A phenylalanine on a strand of the target offered an aromatic ring amid the largely polar loops of this site. The target was an AbrB/MazE/SpoVT family DNA-binding domain-containing protein from Salipaludibacillus agaradhaerens, and the design was a 75-residue helical minibinder.

Target sequence: MENAHHLTLINTHLTCTFSRHQTVRLPYELRKKLPFLQRESVSVIFGDNQHEIKIVRPGPESYHNEMSVNKNGTIRIPSEIKKFMSIKEGDVLSIFLFHNHEGLVLYRC

Starting binder: YKEEMKRAIEEIRRKVREKGLSKDKAFSLVLNALIKYVPDSEKRSELMDESYKIYKESSSPEEALDKIERLVESQ

This is the structural model for those sequences.
């Protein structure tokens, strides 16, 4: 069951931009549909390769990349992910949604 | 963290055998394991950098995992 998420992604046709403060801001239209984004925090980890970011519910185990979600939908991207994806200020990331609405994939264009 | 990383690498190796994971996917799983199990940020960054060098130079996911496991054990 654990692998079904990357087989069934929905293209939201929404984007976000990597800020000079190492954050992304998720659009309100997306945030209002996703209960897991209403929690205090999310896990921000690598996706299926080093060109994708997964943002998911924190699991029962702690990850050192657990990040707060601000009320404006702003999430800081861990420095390790910025480094290995070579993301810089102004880069645009496409937003994909897990079919089960339990997570997001951000894909660098 | 060494024992936890060894178990994670063994699980990744099993997935490579059973599902045919690419080198890129296997390396992403290694990076996520380092995030999960190595609490010290400087050590974590060092291990990520060394693992990246191994990943780039390796011709297969199995070769990369073997060498990264030895890297972790040598710490």

All structures and outcomes here were computed, and none was confirmed by experiment. At the start, the binder's second helix lay across that phenylalanine, target Phe46, and its neighbouring loops, while the third helix met target Glu80, Lys83 and Phe84. Each variant was built on the best design so far, and its mutations, all in the binder, were carried forward only where stated.

## Variant 1

With p.Ser28Leu, p.Ile35Tyr and p.Lys36Trp in place, the binder was predicted to fall far below the starting design. Binder Ser28 had hydrogen-bonded to target Asn49 and Gln50, binder Ile35 had touched target Phe46, and binder Lys36 had paired with target Glu61. No reliable pose emerged, perhaps because bulk had replaced polar bonds.

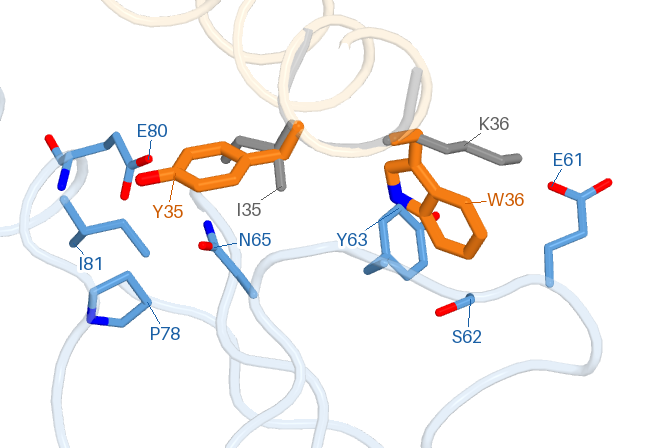
Mutations p.Ile35Tyr and p.Lys36Trp overlaid on the earlier pose near target Glu61, Tyr63 and Asn65, with old side chains gray, new ones orange and target residues blue. Throughout, dashed lines are the polar contacts of just the one model drawn; some don't hold up in repeat predictions, and the text doesn't count them.

## Variant 2

Between the starting design and the variant with p.Lys15Met, p.Asp24Gly, p.Lys25Gln and p.Leu31Phe, the better predicted binder was by far the starting design. The variant could not be placed with confidence. Glutamine could not keep binder Lys25's salt bridge to target Asp48, and glycine may have loosened the second helix.

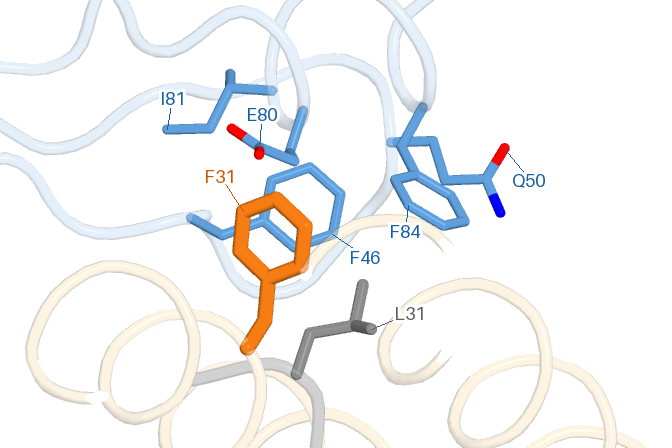
Mutation p.Leu31Phe near target Phe46, Gln50 and Phe84.

## Variant 3

When p.Phe27Trp, p.Arg44Leu and p.Asp49Ala were applied, binding was expected to weaken sharply. Binder Arg44 and Asp49 had formed salt bridges with target Glu80 and Lys83, respectively. Both charges vanished while the ring beside target Gln50 grew, and without a dependable pose the cause stayed open.

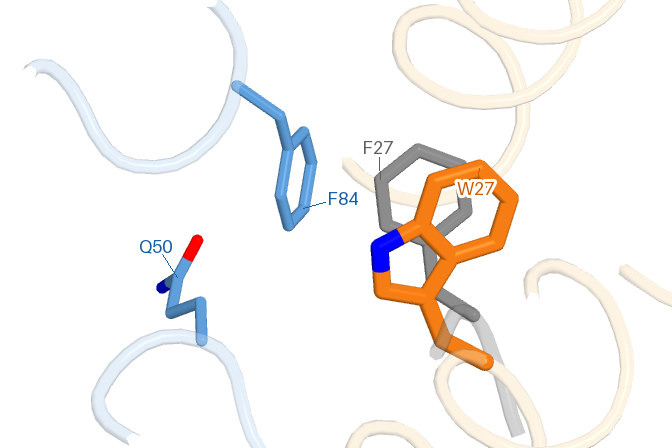
Mutation p.Phe27Trp near target Gln50 and Phe84.

## Variant 4

In the p.Leu31Phe and p.Val38Ile variant, predicted recognition of the target was poorer. Binder Leu31 had rested against target Phe46, whereas binder Val38, in a loop, only grazed target His64. That made the rigid ring the likelier culprit, though the new pose was uncertain.

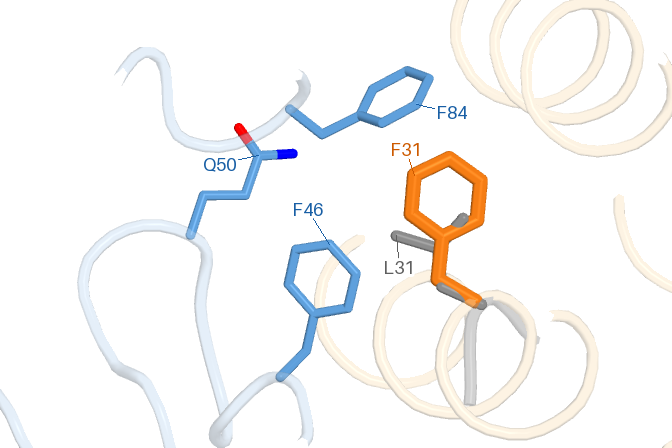
Mutation p.Leu31Phe beside target Phe46, Gln50 and Phe84.

## Variant 5

With p.Lys25Glu and p.Leu31Tyr, the binder was predicted to underperform the starting design by a wide margin. The first mutation reversed the charge facing target Asp48, and the second introduced a large, polar ring where leucine had met target Phe46. No trustworthy pose showed which mattered more.

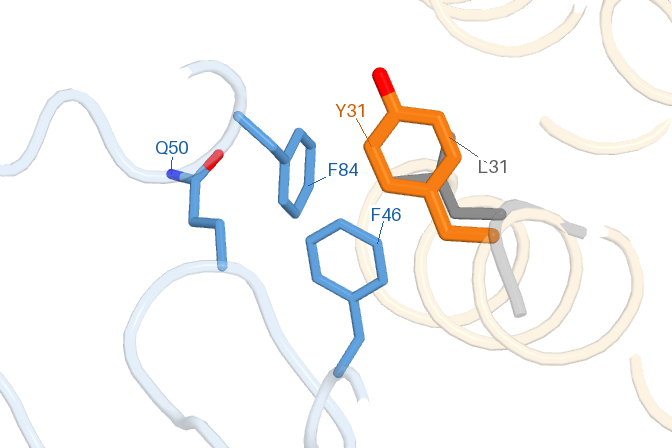
Mutation p.Leu31Tyr near target Phe46, Gln50 and Phe84.

## Variant 6

Of the starting design and the p.Ala8Val and p.Phe27Glu variant, the better predicted binder was the variant, so both mutations were kept. Binder Glu27 lay against target Gln50 as phenylalanine had, perhaps suiting that amide better, while binder Val8, in the first helix, made no lasting contact. Elsewhere, binder Ser45 gained a hydrogen bond to target Lys83, and binder Tyr52 reached target Gln50.

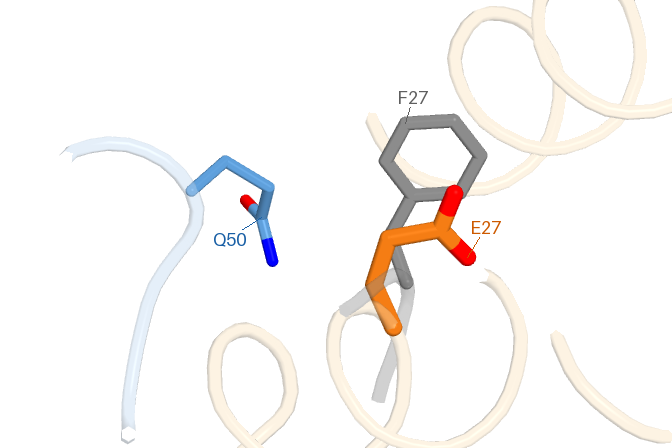
Mutation p.Phe27Glu beside target Gln50.

## Variant 7

When p.Lys25Glu, p.Leu29Met and p.Ser45Met were applied, binding was expected to strengthen, and all three were carried forward. Binder Met29 reached target Tyr63, which leucine had not steadily done, and binder Met45 traded serine's hydrogen bond to target Lys83 for packing against target Glu80. Binder Glu25 kept a backbone hydrogen bond to target Asp48, but like charges replaced the salt bridge. The long, flexible methionines may have outweighed that repulsion.

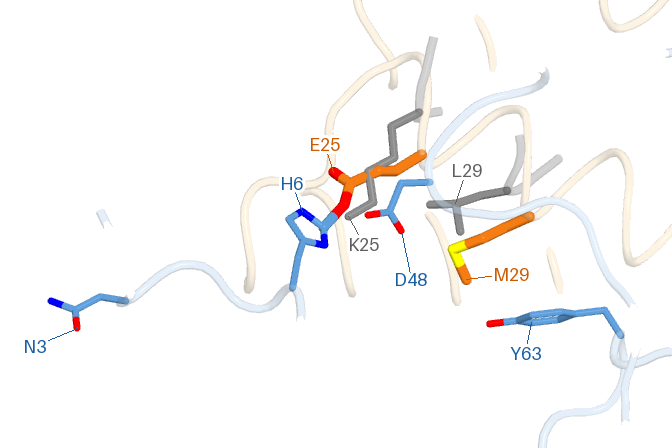
Mutations p.Lys25Glu and p.Leu29Met near target Asp48 and Tyr63.

## Variant 8

In the variant with p.Ser28Trp, p.Asn32Leu, p.Lys36Leu and p.Met48Trp, modelled recognition was far poorer than in the best design so far. Binder Ser28, Asn32 and Lys36 had all hydrogen-bonded to the target's backbone, and binder Met48 had nestled against target Phe46 and Phe84. Lost bonds and crowding could each explain why no convincing pose formed.

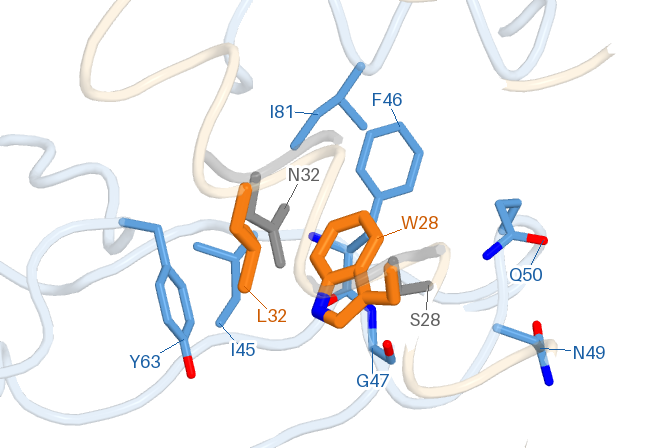
Mutations p.Ser28Trp and p.Asn32Leu overlaid on the earlier pose near target Phe46, Gly47 and Asn49.

## Variant 9

With p.Ser28Arg, p.Ala33Ile and p.Tyr55Asp in place, the binder was predicted to underperform the best design so far. Binder Arg28 lay along target Asp48, Asn49 and Gln50 without serine's hydrogen bonds. Binder Asp55 lost tyrosine's bond to target Gln50, and binder Ile33 found no steady partner. The pose shifted, giving binder Lys36 a salt bridge to target Glu61 but breaking binder Glu25's backbone bond to target Asp48.

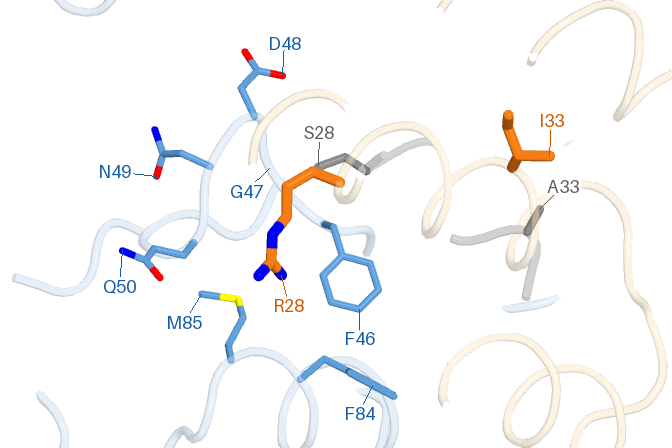
Mutations p.Ser28Arg and p.Ala33Ile with target Asp48, Asn49 and Gln50.

## Variant 10

Between the best design so far and the variant with p.Met29Ser, p.Asn32Ser and p.Tyr37Val, the prediction heavily favored the former. Binder Met29, Asn32 and Tyr37 had together covered target Ile45, Phe46, Ser62 and Tyr63. The shorter side chains probably could not reach as far, although the pose was unresolved.

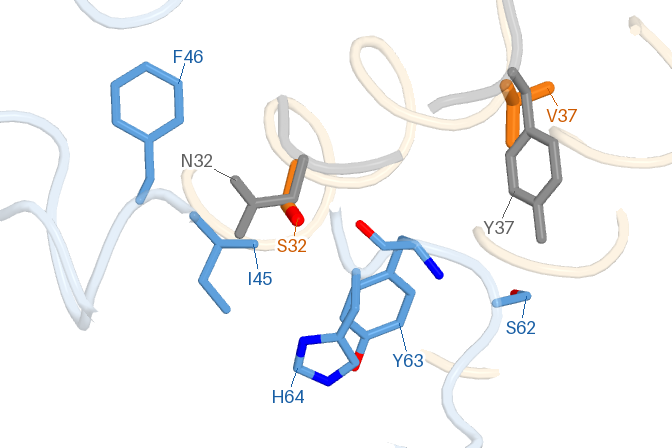
Mutations p.Asn32Ser and p.Tyr37Val overlaid on the earlier pose near target Phe46, Ser62 and Tyr63.

## Variant 11

When p.Glu27Asn, p.Asn32Leu and p.Tyr37Lys were applied, binding was expected to weaken greatly. Leucine resembled binder Asn32 in size but lacked the amide that had bonded to the backbone of target Phe46. That loss was a plausible cause, but the ring against target Ser62 went too, and no reliable pose remained.

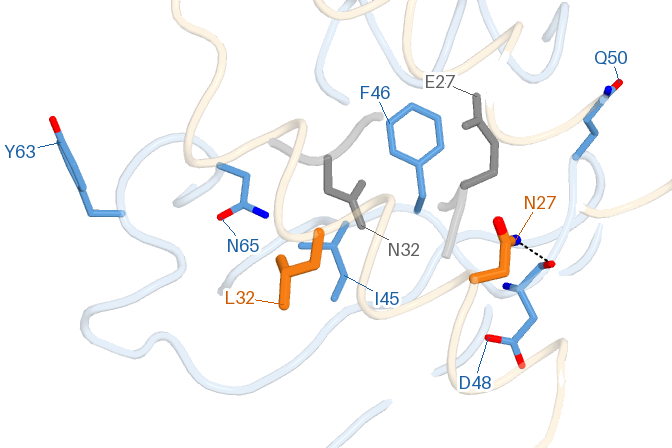
Mutations p.Asn32Leu and p.Glu27Asn near target Phe46, Gln50 and Tyr63.

## Variant 12

In the variant with p.Tyr1Phe, p.Tyr37Phe, p.Arg44Ser and p.Glu46Arg, predicted recognition was better, and all four were kept. Binder Phe37 still touched target Ser62 but lost the hydrogen bond, binder Ser44 gave up the salt bridge to target Glu80, and binder Phe1 and Arg46 made no steady contact. Binder Met45 gained target Phe84, while binder Tyr55 lost its bond to target Gln50. These contacts did not readily explain the improvement.

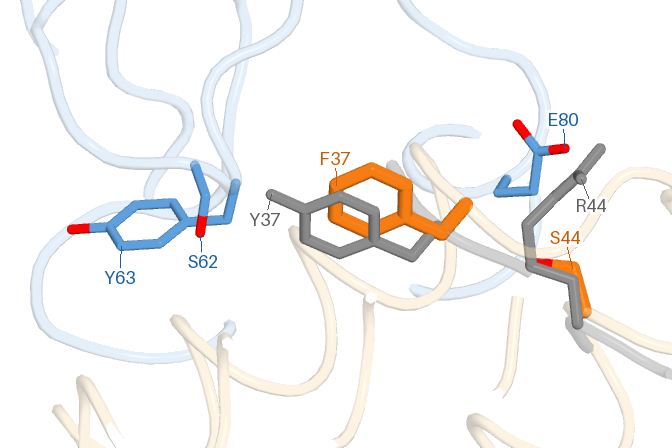
Mutations p.Tyr37Phe and p.Arg44Ser near target Ser62, Tyr63 and Glu80.

## Variant 13

With p.Glu11Asn, p.Asp24Leu and p.Met45His, the binder was predicted to trail the best design so far badly. Binder Glu11 had bonded to target Ser62, binder Asp24 had adjoined target Asn49, and binder Met45 had spanned target Glu80, Lys83 and Phe84. A stiffer, more polar histidine may have fitted that helix poorly, but the pose was too uncertain to tell.

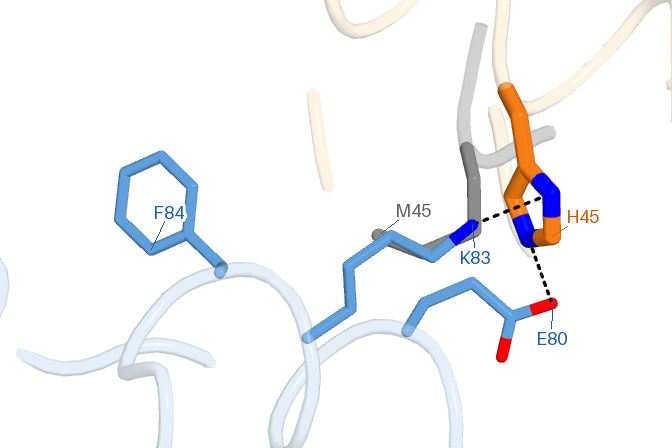
Mutation p.Met45His near target Glu80, Lys83 and Phe84.

## Variant 14

Of the best design so far and the p.Leu31Ile and p.Tyr55Leu variant, the former was much the better predicted binder. Binder Leu31 had fitted among target Phe46, Gln50 and Phe84, while binder Tyr55 only brushed target Gln50. No firm pose resulted, hinting that even moving leucine's branch point was costly, though the tyrosine may also have supported the binder's fold.

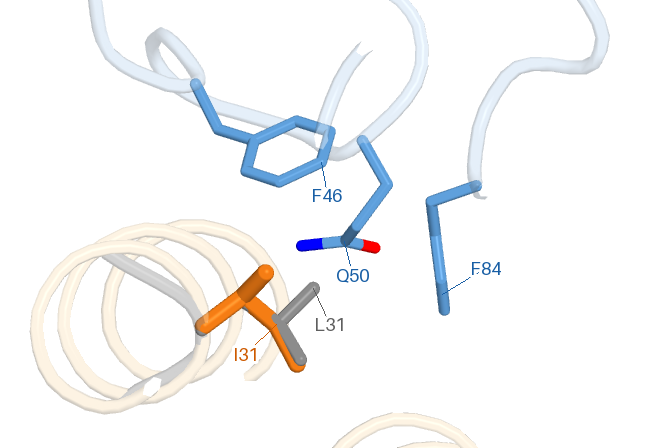
Mutation p.Leu31Ile overlaid on the earlier pose near target Phe46, Gln50 and Phe84.

## Variant 15

When p.Glu11Thr, p.Phe37Gln, p.Ser41His and p.Met45Tyr were applied, binding was expected to drop steeply. The first two replaced side chains that had met target Ser62, and the others introduced rings at positions facing target Glu80 and Lys83. Disturbing both patches may explain why the binder found no settled placement.

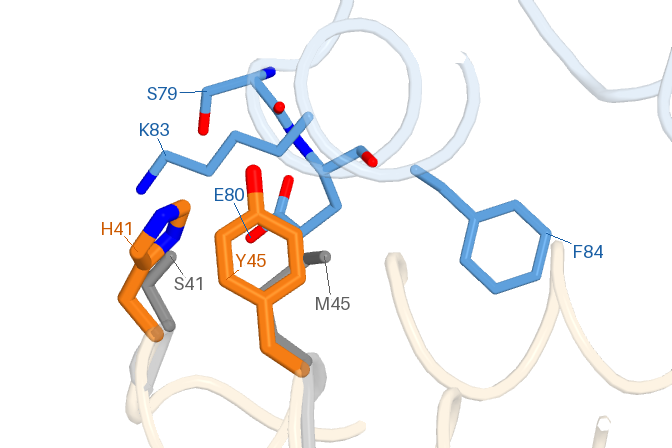
Mutations p.Met45Tyr and p.Ser41His overlaid on the earlier pose near target Glu80, Lys83 and Phe84.

## Variant 16

In the variant with p.Val8Ala, p.Ser44Arg, p.Met45Ser and p.Tyr52His, computed recognition was far poorer. Binder Arg44 regained its salt bridge to target Glu80, and binder Ala8 met target Tyr63. However, binder Ser45 merely skimmed target Lys83, and binder His52 kept target Phe84 but lost target Gln50. The restored charge pair apparently could not make up for the lost packing.

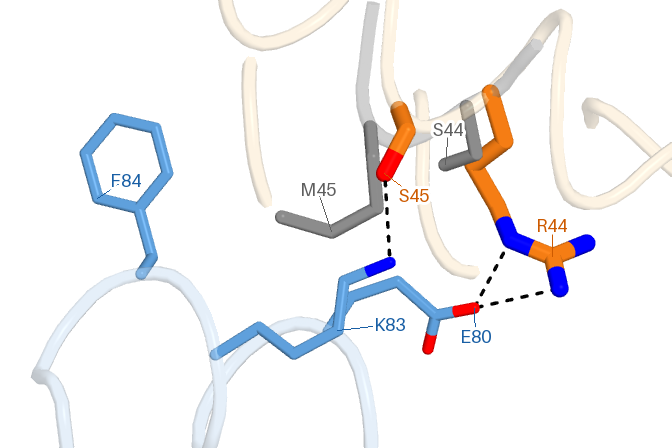
Mutations p.Met45Ser and p.Ser44Arg near target Glu80, Lys83 and Phe84.

## Variant 17

With p.Glu25Lys, p.Ala33Phe, p.Lys36Asn and p.Asp49Leu in place, the binder was predicted to underperform the best design so far. Binder Lys25 recovered the salt bridge to target Asp48, binder Leu49 leaned on target Phe84, and binder Phe33 had no steady partner. Binder Asn36 bonded to target Glu61 and Asn65 instead of Ser62 and His64. It and binder Met29 lost target Tyr63, and binder Phe37 lost target Ser62, which may have outweighed the gains.

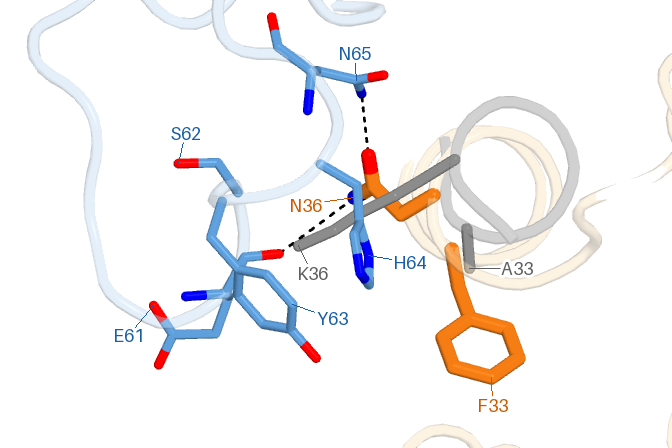
Mutations p.Lys36Asn and p.Ala33Phe with the target loop from Glu61 to Asn65.

## Variant 18

Between the best design so far and the variant with p.Lys19Arg, p.Asp24Asn, p.Leu31Phe and p.Tyr52Ala, the better predicted binder was the former. Binder Asn24 and Phe31 kept their predecessors' partners, and binder Arg19 lost only a glancing contact with target Glu2. The clearest loss was at binder Ala52, too short to cover target Gln50 and Phe84 as tyrosine had, though its effect was not isolated.

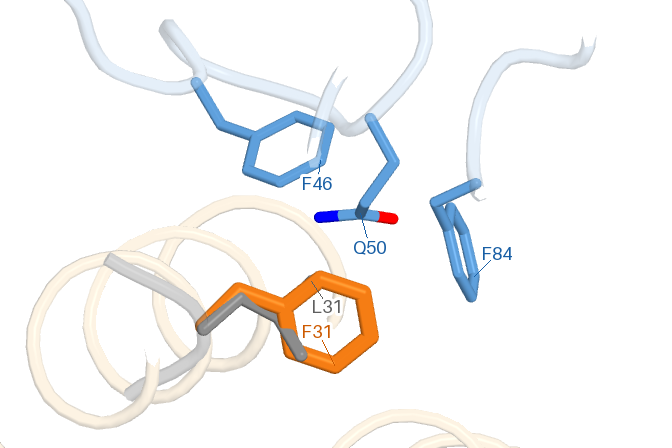
Mutation p.Leu31Phe among target Phe46, Gln50 and Phe84.

## Variant 19

When p.Ser28Gly, p.Asn32Met and p.Met48Phe were applied, binding was expected to weaken severely. The hydroxyl of binder Ser28 and the amide of binder Asn32, both bonded to the target's backbone, were gone, and a rigid ring replaced methionine beside target Phe46 and Phe84. Any of these could explain the lack of a credible pose.

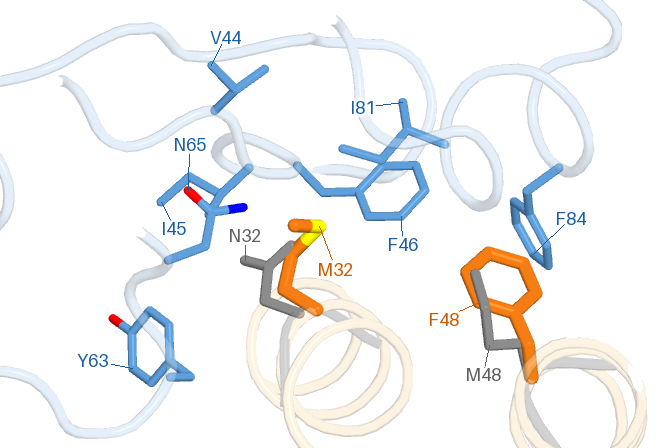
Mutations p.Asn32Met and p.Met48Phe overlaid on the earlier pose near target Phe46, Tyr63 and Phe84.

## The resulting design

Variant 12, which included the mutations of variants 6 and 7, was the best overall. It was predicted to bind far better than the start, with a confidently modelled interface.

Final binder: FKEEMKRVIEEIRRKVREKGLSKDEAESMVLNALIKFVPDSEKSMRLMDESYKIYKESSSPEEALDKIERLVESQ

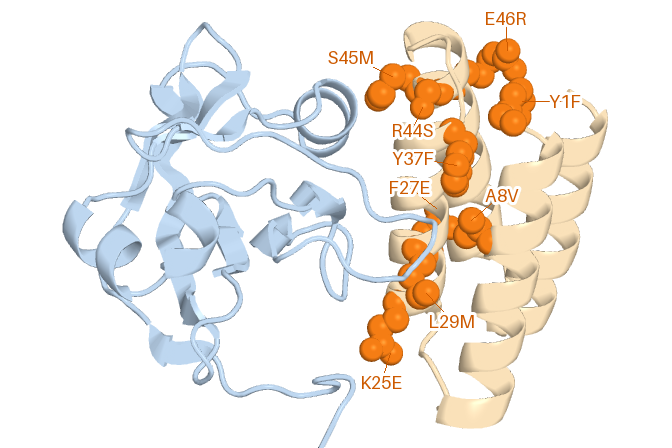
The final complex, with the target pale blue, the binder pale orange and side chains that differ from the start as orange spheres.

The predictions favored aliphatic side chains around target Phe46 and Phe84, supplied by binder Leu31, Ile35, Met45 and Met48. Binder Tyr52 added a ring against target Gln50 and Phe84. Every variant replacing Leu31, Met45, Met48 or Tyr52 of the binder fared worse, although mutations always came in groups, so single-position preferences remained inferences.

They also favored compact polar side chains that bonded to the target's backbone: binder Ser28 for target Gly47 and Asn49, and binder Asn32 for target Phe46. The target loop from Ser62 to His64 was best covered by long or aromatic side chains, namely binder Met29, Lys36 and Phe37.

On these predictions, the things to avoid were rings at binder positions 31, 45 and 48, the loss of hydrogen bonding at binder positions 28 and 32, and giving up packing to gain salt bridges with target Asp48 or Glu80.